# Side-chain swaps in a minibinder against a bacterial cytotoxin

The target was a bacterial cytotoxin, or possibly one domain of it.

Target sequence: MRVARDPQFIREFTALPKTMQERATQKLALFLENPRHPSLRVKKMEGRGNVWEARITRDYRFTFEIIGDLCKLRRIGTHDILKRP

The site combined the target's N-terminal strand, Arg2 to Arg5, with a helical surface running from Phe9 to Glu33. The binder had 79 residues.

Starting design: MKKKKKKKLFLGALIFYFIVMSPGEKVDVKELKEIWNEFFGDDFEEEDEEEVTIEEMQEYMKSPQMQKALKKLEKKMQQ

Co-folded model of the target and the binder:
């Protein structure tokens, strides 16, 4: 699996509260090791093509797109990002 | 420093660097695992204990060992 990040993902990551950046880093490390880990609660987003969501905490999510063997990190933030994933 | 915390700091710093600081756009997860293996001689650690802070990760990035790892990451992302 190859992993890339959108510029929007970088901006949204650096805008997170510091404690949430720490948790997101931990969840991303887990995601890269095992994207099917149950705590990530990975779900395909209905009606959004190849876009998926994963859980950071109860209130925070990140989204990614799968294109062959490429995982493209798209958005990160509160569940409000799911309006435009 | 305890081995468990050092491994968590290393992994955290590596991922944080890739997300925030790296000039490269893509990385193969296999390359990240190879960098880890070069420094610890085992596979990724999947411990979910012991939190590390952004400040600790940024300070750890200054160490000679982490600087060597970050240079290898940059090289692998370029070619």
């Amino acid at each position: 699996m190859r992993v890339a990040r959108d510029p929007q993902f970088i901006r949204e990551f650096t805008a997170l509260p510091k404690t949430m950046q720490e948790r997101a880093t931990q969840k991303l490390a887990l995601f890269l090791e095992n994207p099917r880990h149950p705590s990530l609660r990975v779900k395909k987003m209905e009606g959004r093509g190849n876009v998926w969501e994963a859980r950071i905490t109860r209130d925070y999510r990140f989204t990614f797109e799968i294109i062959g063997d490429l995982c493209k990190l798209r958005r990160i933030g509160t569940h409000d990002i799911l309006k435009r994933p | 420093m305890k081995k468990k915390k050092k491994k968590k700091l290393f992994l955290g710093a590596l991922i944080f660097y890739f997300i925030v600081m790296s000039p490269g756009e893509k990385v193969d997860v296999k390359e990240l695992k190879e960098i880890w293996n070069e420094f610890f001689g085992d596979d990724f650690e999947e411990e979910d204990e012991e939190e590390v802070t952004i400040e600790e990760m940024q300070e750890y990035m200054k160490s000679p060992q982490m600087q060597k790892a970050l240079k290898k990451l940059e090289k692998k992302m370029q070619q």

All structures and binding outcomes here were computed, and none was measured. Each mutant was built on and compared with the reference, the best design up to that point.

## I15A and E25I

Binder Ile15, in helix 1, packed against target Thr25 and Ala29, while loop residue Glu25 grazed the target's strand. With both swaps, the binder was predicted to rank far below the reference. No reliable complex emerged. Alanine may have left a cavity, though E25I could share the blame.

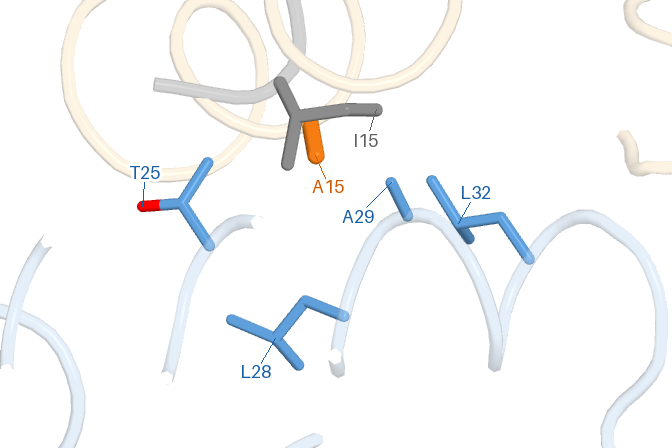
I15A near target Thr25, Leu28, Ala29 and Leu32, with the old side chain gray, the new one orange and target residues blue. Each close-up shows one of several predicted models, with close polar atoms joined by dashes; the text follows the consensus of the predictions, so the two can differ.

## A13G, F16K, V27I and I54D

Binder Ala13 had no steady contact, Phe16 lay against target Phe13, Val27 paired backbones with target Val3, and Ile54 in helix 3 touched target Gln21 and Glu22. The swaps likely made the binder neither tighter nor looser. Ile27 kept the backbone bond. Lys16 formed a salt bridge with target Glu22, perhaps offsetting repulsion between Asp54 and that same glutamate.

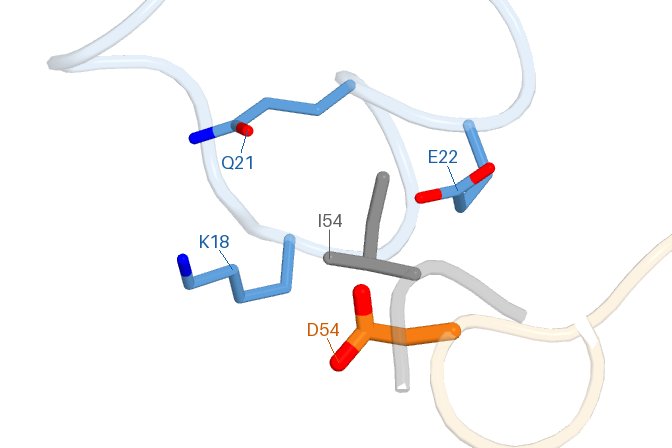
I54D beside target Lys18, Gln21 and Glu22.

## F18W, I19M, K26Y and E46D

In helix 1, binder Phe18 covered target Val3 and Arg5, and Ile19 met target Phe9, Phe13 and Leu28. In the loops, Lys26 touched target Ala4 and Leu70, and Glu46 brushed target Glu33. Modelling suggested essentially unchanged binding. Trp18 reached target Leu73 while Met19 lost target Leu28, so gains and losses may have cancelled.

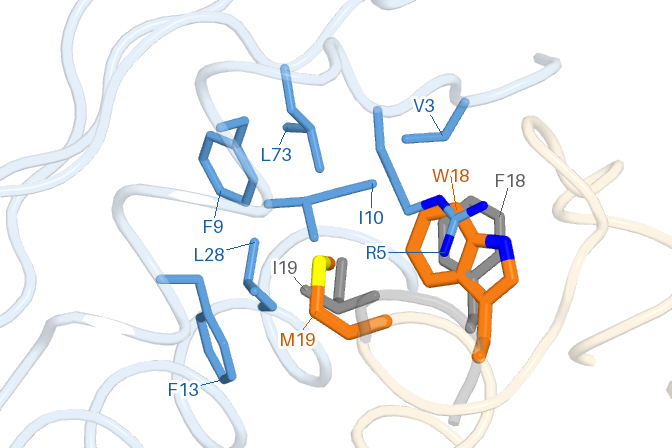
I19M and F18W among target Val3, Arg5, Phe9, Phe13, Leu28 and Leu73.

## K6L, G12L, G24A and K26T

Binder Lys6 made no lasting contact, Gly12 skimmed target Thr25, Gly24 hydrogen-bonded through its backbone to target Arg5, and Lys26 sat near the like-charged target Arg2. The target was predicted to find this mutant a tighter partner, and it became the reference. Leu12 packed against target Thr25 and Gln26, Thr26 removed the repulsion, Ala24 kept its bond and Leu6 stayed off the interface. Added packing and charge relief were plausible causes, but neither was isolated.

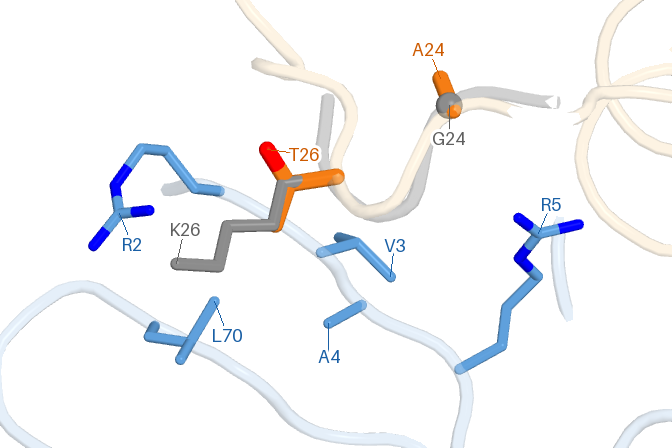
K26T and G24A along target Arg2 to Arg5 and Leu70.

## L11M, I15W, F18Q and S22Y

Binder Leu11 and Ile15 shared target Ala29, while Phe18 and Ser22 both bonded to target Arg5. The reference was by far the better predicted binder of the two. The mutant could not be placed confidently. Tryptophan may have crowded the helical face, and glutamine would have offered less nonpolar cover to the strand.

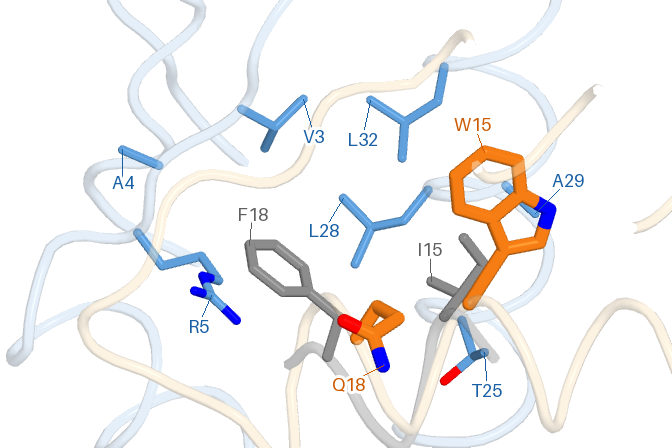
I15W and F18Q near target Val3, Arg5, Thr25 and Ala29.

## A24G and T26V

Binder Ala24 held a backbone bond to target Arg5, and Thr26 rested on target Ala4. Predicted binding stayed put. Gly24 kept the bond and Val26 shifted to target Arg2, suggesting that neither the alanine methyl nor the threonine hydroxyl was essential.

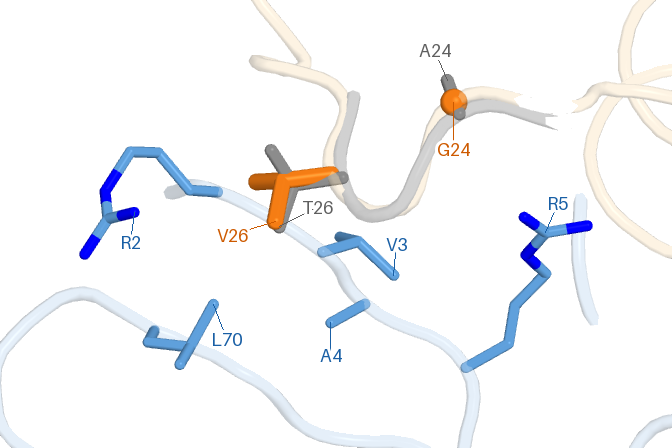
T26V and A24G beside target Arg2, Ala4 and Arg5.

## F16Y

Binder Phe16 packed against target Phe13. With tyrosine there, the binder likely ranked alongside the reference. The ring contact persisted, and the hydroxyl apparently added nothing useful.

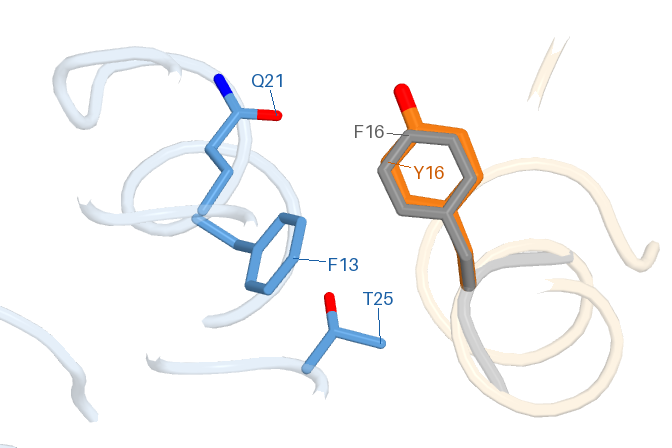
F16Y with target Phe13, Gln21 and Thr25.

## F18Y, I19F, E25D and L32R

Binder Phe18 lay over the target's strand, and Ile19 fitted against target Arg5, Phe9, Phe13 and Leu28. Binder Glu25 and Leu32 made only glancing contacts. These swaps likely produced a much looser binder. Tyr18 gained a hydrogen bond to target Val3 and Arg32 a salt bridge to target Glu33, but Phe19 left target Phe9 and Phe13 for Val3, Leu32 and Leu73. Losing that aromatic patch may have outweighed the polar gains.

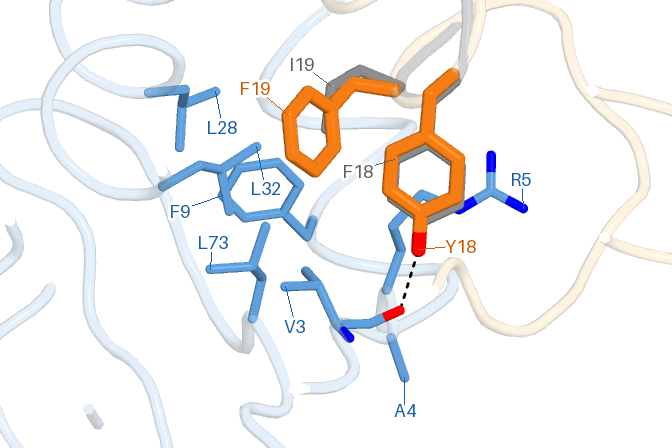
I19F and F18Y among target Val3, Arg5, Phe9, Leu28, Leu32 and Leu73.

## E46I

Binder Glu46, in a loop, hardly reached target Leu30. The computation suggested better binding with isoleucine, and the swap was carried forward. Ile46 packed against target Ala29 and Leu30, a nonpolar patch that probably suited it better than a carboxylate.

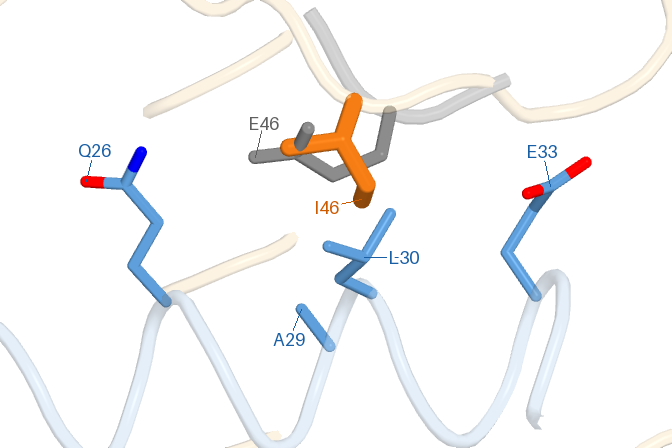
E46I facing target Gln26, Ala29, Leu30 and Glu33.

## T53V

Binder Thr53, just before helix 3, brushed target Glu22. The valine mutant was predicted to be a looser partner. Val53 gained a backbone bond to that glutamate, but binder Ile54 traded target Gln21 for Lys18. Threonine often caps helices, so losing its hydroxyl may have unsettled this one.

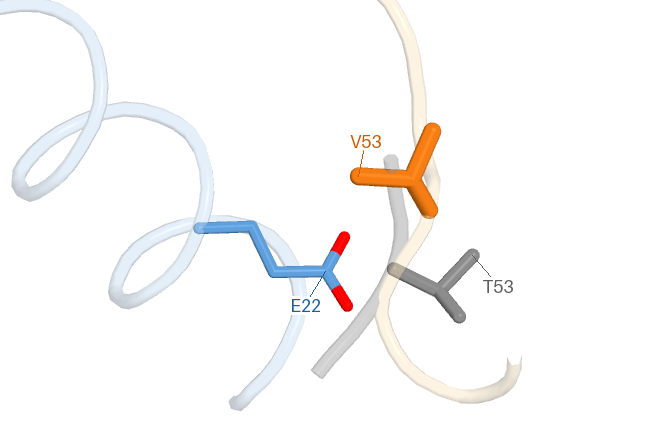
T53V next to target Glu22.

## T26V and I54P

Binder Thr26 touched target Ala4, while Ile54 packed against target Gln21 and Glu22 and bonded to the latter through its backbone. Neither mutant nor reference emerged as the better predicted binder. Val26 again met target Arg2. Pro54, lacking an amide hydrogen, lost the bond but perhaps compensated by packing against target Lys18 and Thr19.

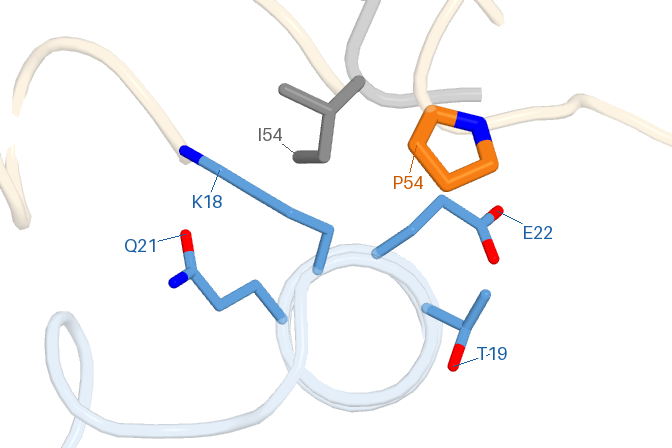
I54P near target Lys18, Thr19, Gln21 and Glu22.

## F16K, A24G, T26E and I54P

Binder Phe16, Ala24, Thr26 and Ile54 contacted target Phe13, Arg5, Ala4 and Glu22, respectively. Predicted binding went down. Lys16 and Glu26 formed salt bridges with target Glu22 and Arg2, but Gly24 and Pro54 lost their backbone bonds, and binder Leu11 left target Ala29. All but T26E had appeared in neutral mutants, so that swap or the combination may have been responsible.

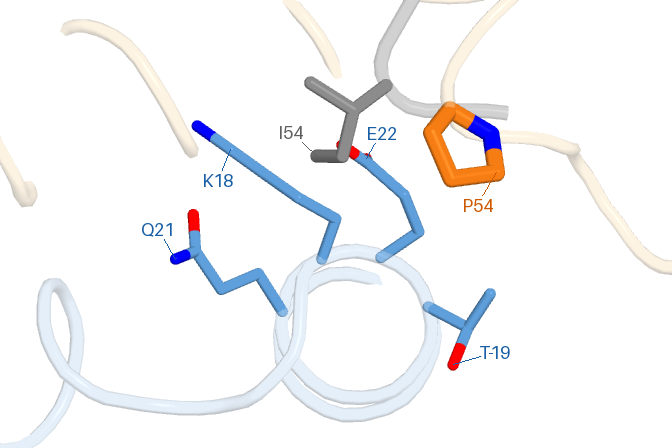
I54P in this mutant, with target Lys18, Thr19, Gln21 and Glu22.

## S22D and I54R

Binder Ser22 made a backbone bond to target Arg5, and Ile54 rested on target Gln21 and Glu22. With these swaps, the binder likely ranked far below the reference. Asp22 exchanged its backbone bond for a salt bridge with the same arginine, and Arg54 approached the positive target Lys18. Either the altered loop or the repulsion could have been costly.

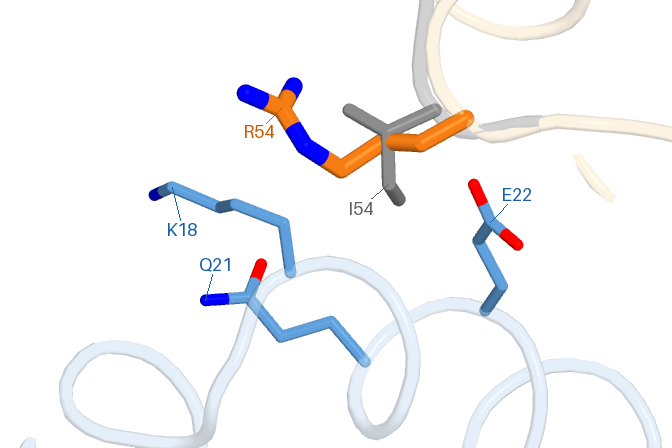
I54R beside target Lys18, Gln21 and Glu22.

## F16Y on the Ile46 reference

Binder Phe16 still lay against target Phe13. Tyrosine likely made this binder neither tighter nor looser. It preserved the contact, again suggesting that the two rings were interchangeable.

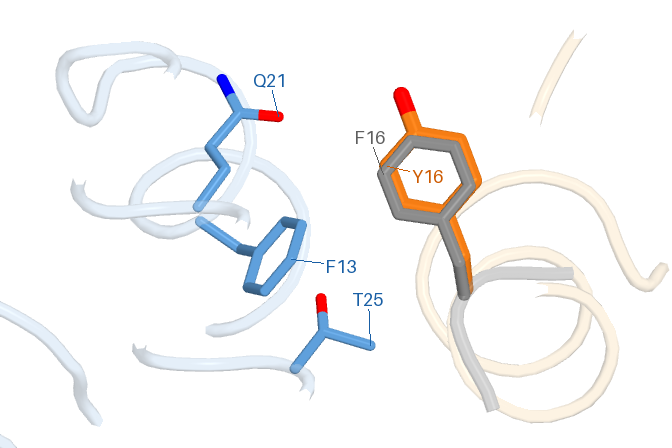
F16Y in the Ile46 background, near target Phe13, Gln21 and Thr25.

## K8N and V52Y

Binder Lys8 packed against and hydrogen-bonded to target Gln26, while Val52 grazed target Glu22. Modelling suggested poorer binding. The shorter Asn8 lost contact, and Tyr52 moved onto target Gln26, perhaps an inadequate substitute.

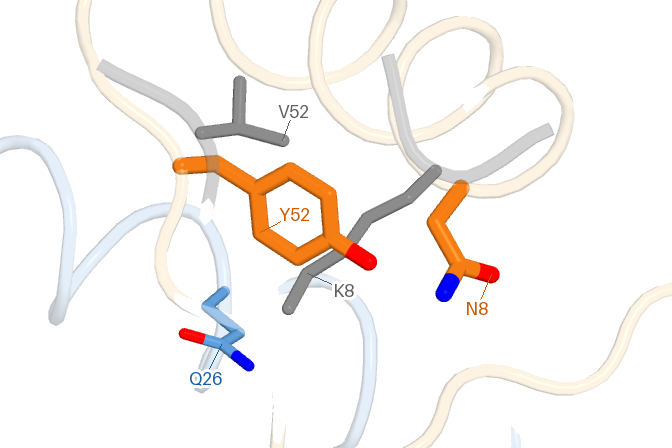
V52Y and K8N around target Gln26.

## K8F and E25M

Binder Lys8 bonded to target Gln26, and Glu25 skimmed the target's strand. The target was expected to find this mutant a looser partner. Phe8 kept the packing without the hydrogen bond. Met25 paired backbones with target Arg5 and touched target Pro7, while binder Thr26 left target Ala4. The loop may have shifted unfavorably.

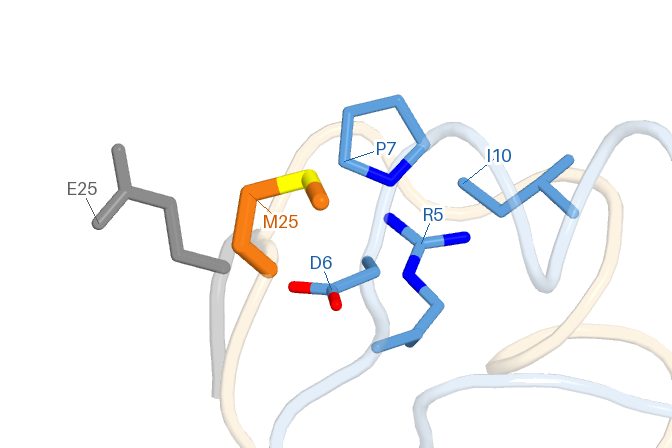
E25M near target Arg5, Asp6, Pro7 and Ile10.

## K8L, D28R, V29L and E55R

Binder Lys8 engaged target Gln26, Asp28 lay on target Arg2, Val29 held target Met1 and Leu32, and Glu55 sat near the like-charged target Glu22. Neither design was the better predicted binder. Leu29 kept its backbone bond to target Met1, Arg28 stayed on target Arg2, and Arg55 left the interface. Leu8 scarcely touched the target, so either the Lys8 bond was dispensable or relief of repulsion at position 55 masked its loss.

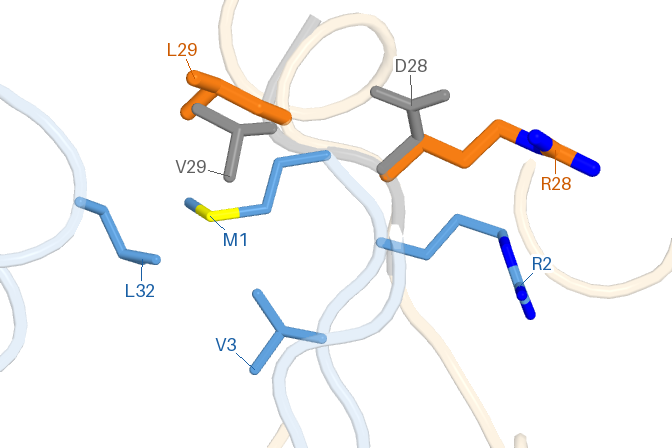
V29L and D28R with target Met1, Arg2, Val3 and Leu32.

## I35V and I54L

Binder Ile35, in helix 2, had no steady target contact, and Ile54 touched target Gln21 and Glu22. Predicted binding went up, and both swaps were kept. Val35 stayed off the interface, while Leu54 added target Lys18 without giving up the earlier contacts or the backbone bond. That broader fit was a plausible cause, though I35V could have acted indirectly.

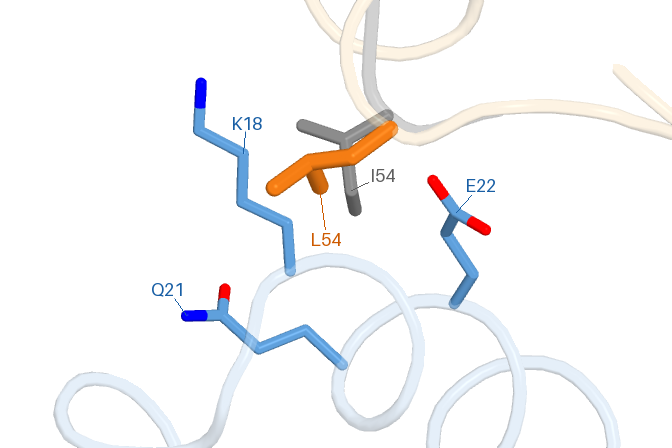
I54L against target Lys18, Gln21 and Glu22.

## What the target wants

The best design overall carried K6L, G12L, G24A, K26T, I35V, E46I and I54L. It had a confidently modelled interface and was predicted to bind far better than the start.

Final design: MKKKKLKKLFLLALIFYFIVMSPAETVDVKELKEVWNEFFGDDFEIEDEEEVTLEEMQEYMKSPQMQKALKKLEKKMQQ

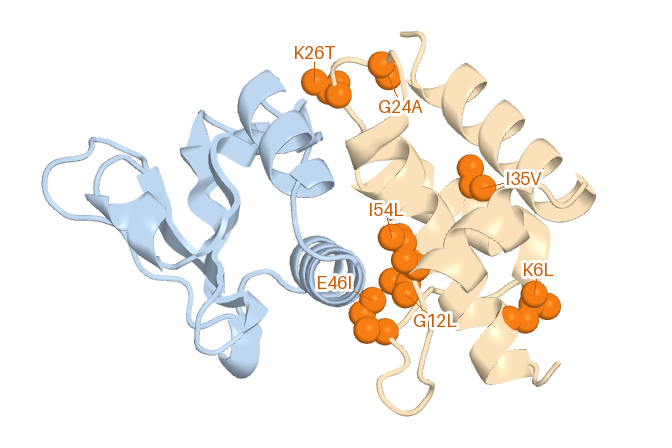
The final complex, with the target pale blue, the binder pale orange and side chains that differ from the start as orange spheres.

The predictions favored a nonpolar face on binder helix 1: aliphatic side chains at 11, 12 and 15 against target Thr25, Gln26 and Ala29, rings at 16 and 18, and isoleucine or methionine at 19 against target Phe9 and Phe13. Binder positions 22, 24, 27 and 29 held the target's N-terminus through backbone bonds, with a small uncharged residue favored at 26. Isoleucine at 46, threonine at 53 and leucine at 54 completed the preferred interface.

The predictions disfavored valine at 53 and mutants containing alanine or tryptophan at 15, phenylalanine at 19, or aspartate at 22 with arginine at 54, although only the valine was tested alone. New salt bridges did not reliably help. The favored designs extended nonpolar packing while keeping the backbone bonds intact.